Scientist: The target is bacterial methylglyoxal synthase: MNIGLIAHDAKKKLMQNFCIAYRSILSKNDLYATGTTGRLVEEVTNLTVHKYLAGHLGGDQQLGAQIEHNQMDLVIFLRDPLSPKNHEPDVNIIVKLCDMHNIPLATNLASAELLIKSLDRGDMEWREMYK

The starting minibinder is: SPPRTAGQRKVMFREARDIMKEVLRTGSEEAFEAFDAILAQASLREARAMNVALLAMLDSNGGRLTPELQQMLERVAARMAELRQ

A model of the two together, with the target as the first chain:
Amino acid sequence: MNIGLIAHDAKKKLMQNFCIAYRSILSKNDLYATGTTGRLVEEVTNLTVHKYLAGHLGGDQQLGAQIEHNQMDLVIFLRDPLSPKNHEPDVNIIVKLCDMHNIPLATNLASAELLIKSLDRGDMEWREMYK
Amino acid sequence: SPPRTAGQRKVMFREARDIMKEVLRTGSEEAFEAFDAILAQASLREARAMNVALLAMLDSNGGRLTPELQQMLERVAARMAELRQ
């Protein structure tokens, strides 16, 4: 399964801790992130992450294109609900792209925990018939 | 017979996808017979996954319920009801 990892700056440490906690699940899957998020996850885990460009250099658009072409199976986007910076990826764009293909999306930790466990149980296997 | 492994389910689901697309493309009796055959071998877990995939196809079709899509959804629902008994 292809898993996209996106985090606003305020949530990058939370993303690192999430990936430590669920490393055994994540290691069985193919991981995609922007260069900054991907590097930060790799620093605290032995996970292999396909790193696109840094978000402000076009990495968000690269991840977005993968989603738009129905090539992502789960997106975990730990967003800042209060004061995201202007250069940070717009959650509304990612929501729209995921909705175009019924791709499961988590925008907070609780949802990410539920969805990663659901993915590990095989609950997203219906995507093999859809894509 | 034993349940399919995850690898066997992936193969079965790829076949099911191709059959579902052929039903939607042609509406042929042969395509529906293939659909019924693969559905007859489905576990409850697999039939539920087929239901989600068909609903996702309906959604991507703007919610337009074609006769072929409606028949596949009805047959999957009937199979799931049968398997719950």

Colleague: Every structure and binding outcome here is computed, not measured.

Scientist: What's the verdict on F13->I/A16->L/R17->K/M50->A in the binder?

Colleague: Detrimental, by prediction. All four positions still touch target M129, and K17 adds hydrogen bonds to the backbone of target E128 and K131. But I13 loses phenylalanine's contact with target E125, and binder K10 and R14 let go of E128, which may outweigh the gains. The starting design remains our reference.

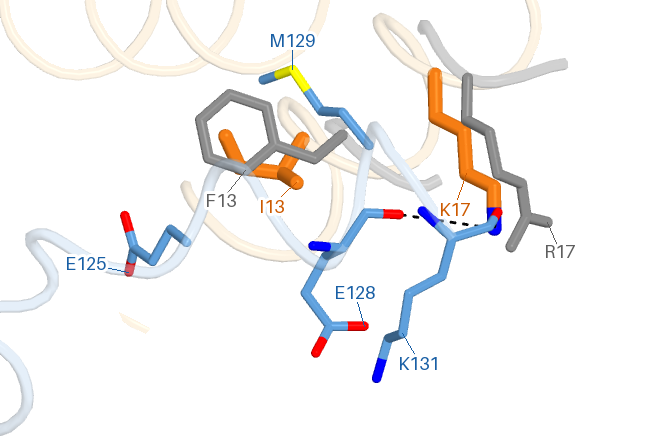
R17->K and F13->I near target E125, E128, M129 and K131, with old side chains gray, new ones orange and target residues blue. Here and below, any dashes link polar atoms that lie close in one sampled model; the discussion ignores those that don't recur across predictions.

Scientist: Does K21->Q/D59->L improve, impair or maintain binding?

Colleague: It likely impairs it, according to the prediction. Binder K21 only grazes target K131, so there seems little to lose there. D59, on helix 3, hydrogen-bonds to N102 in a target loop, which leucine's hydrocarbon side chain cannot do.

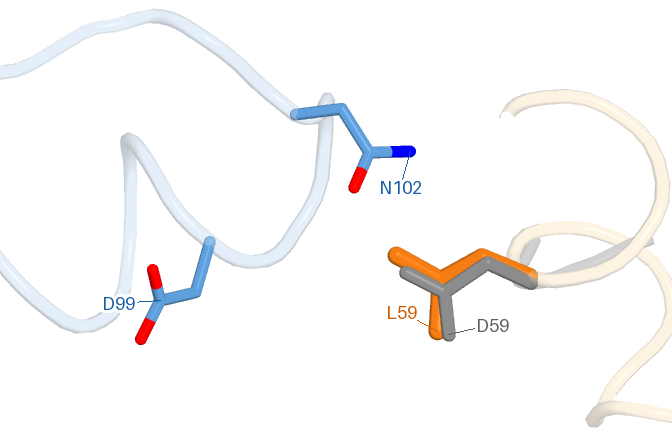
D59->L beside target D99 and N102.

Scientist: Would F13->L/A16->Y/R45->Q/A56->N bind more or less avidly than the reference?

Colleague: Far less avidly, as modelled, with no reliable placement on the target. In the reference, binder R45 forms a salt bridge with target E125, and A56 rests against target W126 and Y130. Losing that charge and putting a polar group against those rings could both hurt, but no single cause stands out.

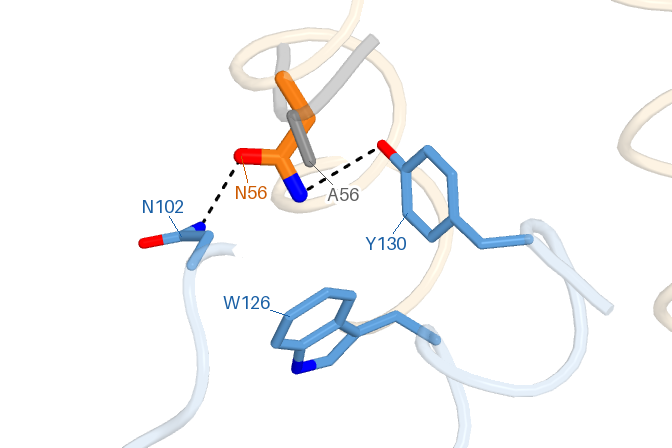
A56->N near target N102, W126 and Y130.

Scientist: What's the effect of K10->R/M50->F/A56->W/M57->I?

Colleague: Negative, and strongly so in the prediction. The binder's position becomes uncertain. Large rings replace M50, which lies against target M129, and little A56, so I suspect crowding along helix 3.

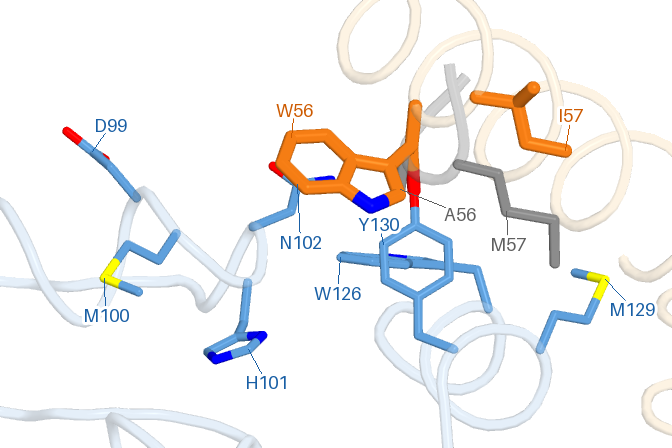
A56->W and M57->I near target N102, W126, M129 and Y130.

Scientist: Is F13->Y/M50->I/A56->V/R64->K predicted to be the better binder?

Colleague: No, comparable, so the reference stays. Y13 hydrogen-bonds to target E125 and also reaches E128, V56 extends to target N102, and I50 keeps touching M129. K64, in a loop, makes no lasting contact. The gains may be offset as binder R14 loses its salt bridge, A16 its M129 contact and R45 its hydrogen bond to the target backbone.

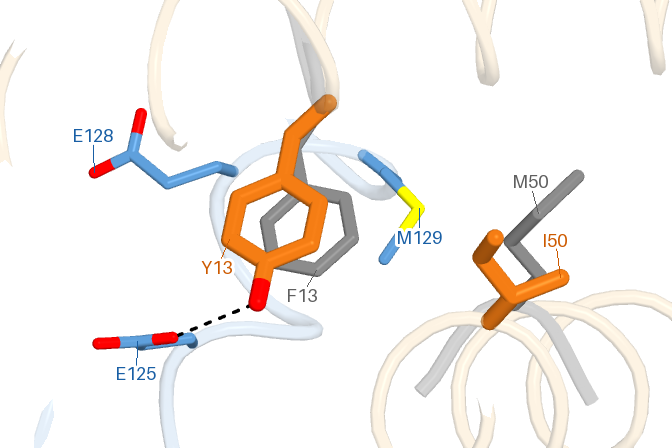
F13->Y and M50->I beside target E125, E128 and M129.

Scientist: Does R14->Q/D59->T cost us anything?

Colleague: Yes, predicted binding drops. Neutral glutamine cannot keep R14's salt bridge to target E128, and threonine only brushes target N102, where D59 has a hydrogen bond. Either loss could be responsible.

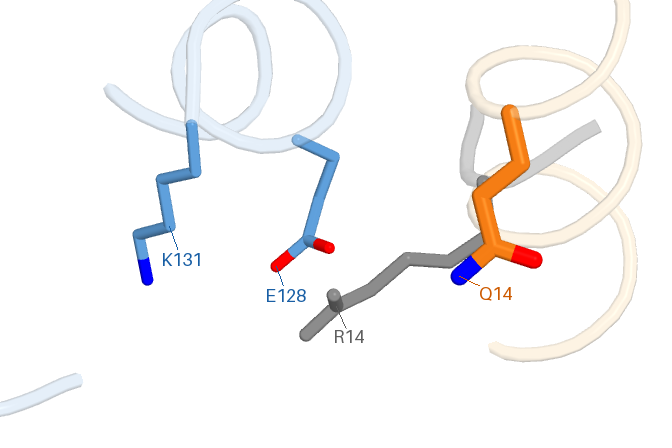
R14->Q near target E128 and K131.

Scientist: Your verdict on K10->S/F13->R/A49->M/A53->V?

Colleague: Predicted to be severely detrimental, with no trustworthy docking. In the reference, binder A49 and A53 sit against target W126 and M129 respectively, where larger side chains may not fit. The variant also gives up F13's ring against M129 and shortens K10, which rests on target E128.

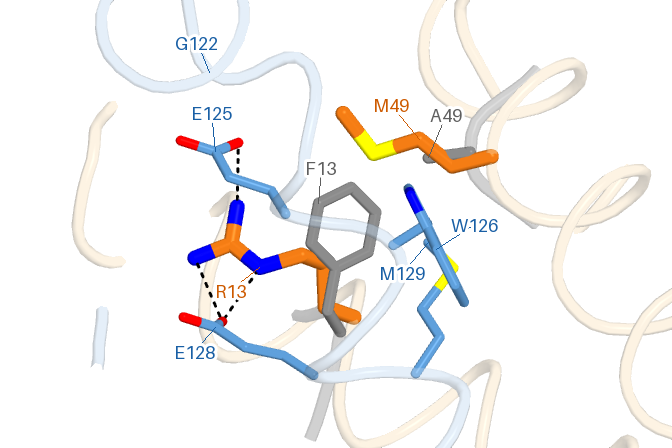
F13->R and A49->M near target E125, W126, E128 and M129.

Scientist: Is R14->I/A49->E/M50->Q/D59->K likely to improve, impair or maintain binding?

Colleague: The prediction is heavy impairment, and the complex is too uncertain to read. The replacements remove the binder's partners for target E128 and N102, and put polar groups where A49 and M50 meet target W126 and M129. Burying those would plausibly be costly.

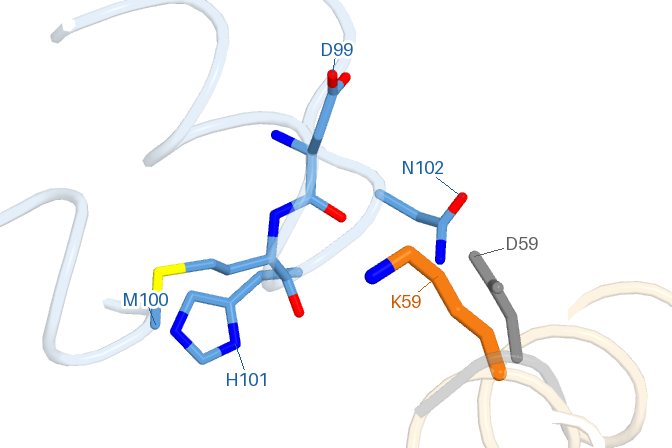
D59->K, with the variant laid onto the reference's pose, near target D99, M100, H101 and N102.

Scientist: Does F13->Y/A56->V/Q70->R/R84->E bind more or less avidly?

Colleague: About equally in the model, so we keep the reference. Y13 again hydrogen-bonds to target E125 and V56 reaches N102, while the two helix 4 replacements make no steady contact. R14's salt bridge and A16's contact with target M129 vanish again, suggesting the same trade as before.

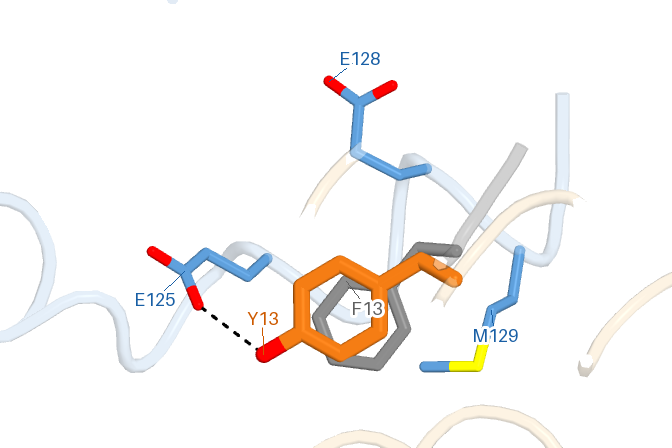
F13->Y beside target E125, E128 and M129.

Scientist: And the effect of F13->Y/A16->L?

Colleague: Positive, as predicted, and this becomes the reference. On helix 1, Y13 spreads over target E125, E128 and M129, here without the hydrogen bond, and L16 offers M129 a larger nonpolar side chain. Binder R14 keeps its salt bridge, and A53 now touches target W126 too. Fuller packing is a plausible explanation, though neither replacement is tested alone.

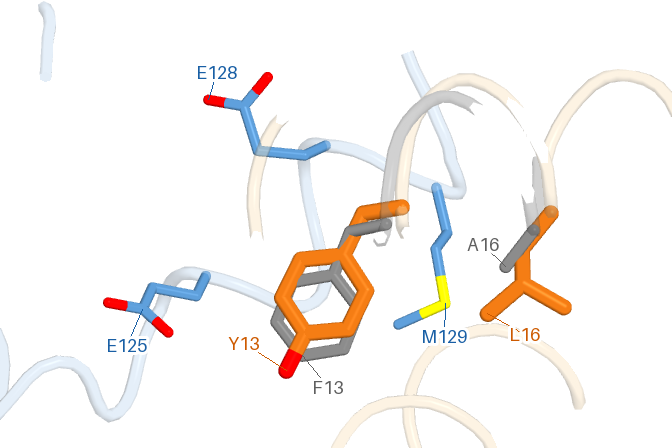
F13->Y and A16->L against target E125, E128 and M129.

Scientist: Is A53->V/D59->T predicted to beat that new reference?

Colleague: No, it is predicted far worse and finds no dependable binding position. Binder A53 nestles against both target W126 and M129, so branched valine may be too bulky. D59's hydrogen bond to target N102 is also at stake, and both replacements appear in earlier losses.

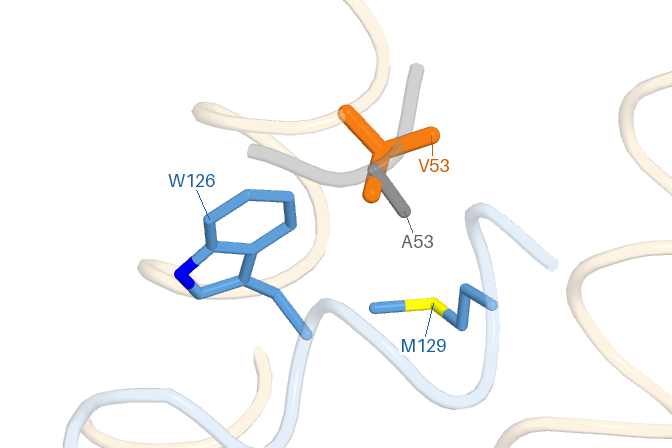
A53->V beside target W126 and M129.

Scientist: Do we pay anything for R14->A/A49->W?

Colleague: Yes, a great deal of predicted binding. W49 touches target D123 as well as W126, but binder A53 loses W126 and R45 loses its salt bridge to target E125, as though the large ring pushes helix 3 aside. A14 also gives up the salt bridge to target E128.

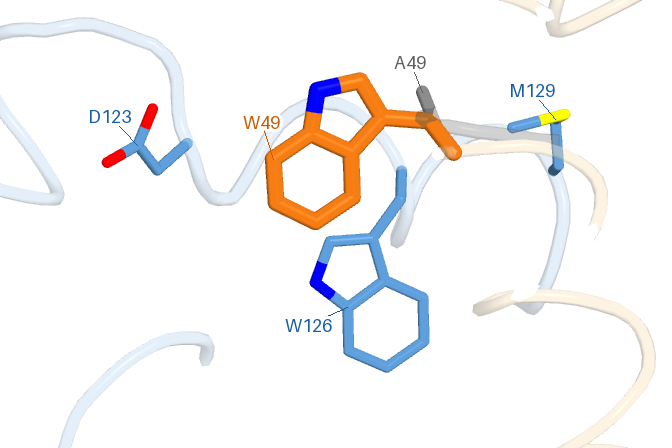
A49->W near target D123, W126 and M129.

Scientist: What's the verdict on R45->K/V52->L/M57->R/S60->D?

Colleague: Neutral by prediction, leaving the reference unchanged. K45 keeps the hydrogen bond to the backbone of target R121 but drops the E125 salt bridge. L52 still meets target W126, R57 adds a hydrogen bond to M129's backbone, and D60 keeps serine's hydrogen bond to target Y130. Gains and losses may cancel.

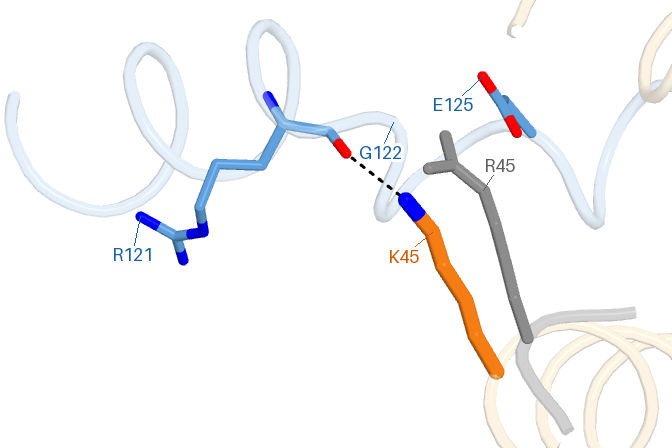
R45->K near target R121, G122 and E125.

Scientist: Would K21->R/E29->P/V52->T/M57->F improve, impair or maintain binding?

Colleague: It is predicted to improve it, and all four carry into the new reference. R21 hydrogen-bonds to the backbone of target Y130, where lysine has no steady contact. F57 replaces methionine against Y130, which may favor ring-to-ring packing, although binder S60 loses its hydrogen bond there. T52 keeps valine's contact with target W126, and P29, on helix 2, stays off the interface. The credit can't be divided.

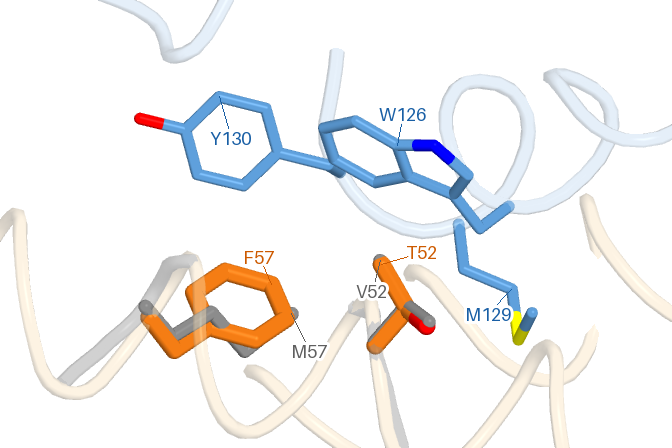
M57->F and V52->T beside target W126, M129 and Y130.

Scientist: More or less avid with M20->L/S60->P?

Colleague: Much less, in the prediction. Binder M20 lies against target M129, which the shorter, branched leucine scarcely reaches. S60 has only a glancing contact with target Y130 to lose, but proline lacks a backbone NH and could distort helix 3.

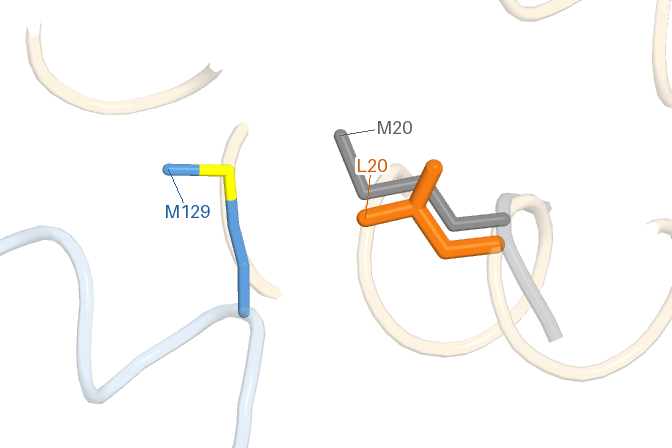
M20->L beside target M129.

Scientist: How does R14->I/D59->R affect binding?

Colleague: Negatively, by a large predicted margin. R59 trades the hydrogen bond to target N102 for a salt bridge and a backbone hydrogen bond with target D99, while I14 loses the salt bridge to E128. The new contacts apparently don't make up for the old.

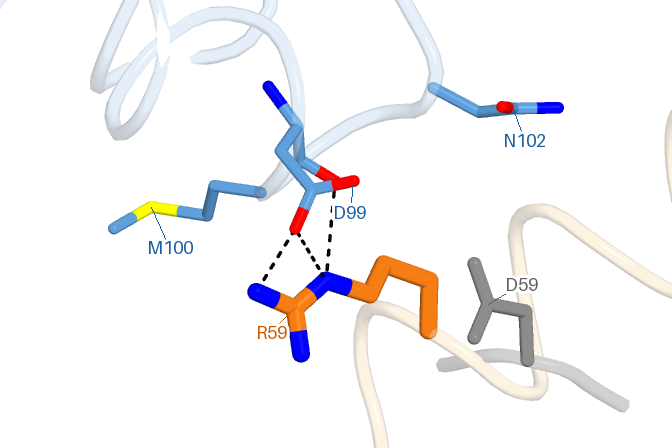
D59->R near target D99, M100 and N102.

Scientist: Which design is best overall?

Colleague: The one carrying F13->Y/A16->L/K21->R/E29->P/V52->T/M57->F, with a confidently modelled interface and far better predicted binding than the start: SPPRTAGQRKVMYRELRDIMREVLRTGSPEAFEAFDAILAQASLREARAMNTALLAFLDSNGGRLTPELQQMLERVAARMAELRQ

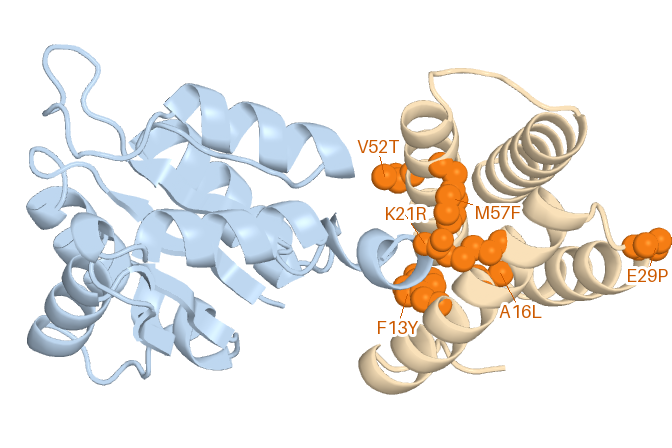
The whole final complex, with the target pale blue, the binder pale orange and side chains that differ from the start as orange spheres.

Scientist: So what does this target want from a binder?

Colleague: The predictions favor helices 1 and 3 enclosing target W126, M129 and Y130. Binder Y13, L16, M20 and M50 supply aromatic or nonpolar surface around M129, and F57 meets Y130. Small side chains suit positions 49, 53 and 56, with alanine preferred at the first two and valine tolerated at 56. Position 52 accommodates valine, leucine or threonine against W126.

Around that core, they favor binder arginines at 9 and 45 for target E125, at 14 for E128 and at 21 for the Y130 backbone, plus aspartate at 59 for N102. Every variant replacing R14 or D59 fares worse. They disfavor bulky or polar groups at the small positions, and the pairing of leucine at 20 with proline at 60. Since replacements always come in groups, each single-position preference remains an inference.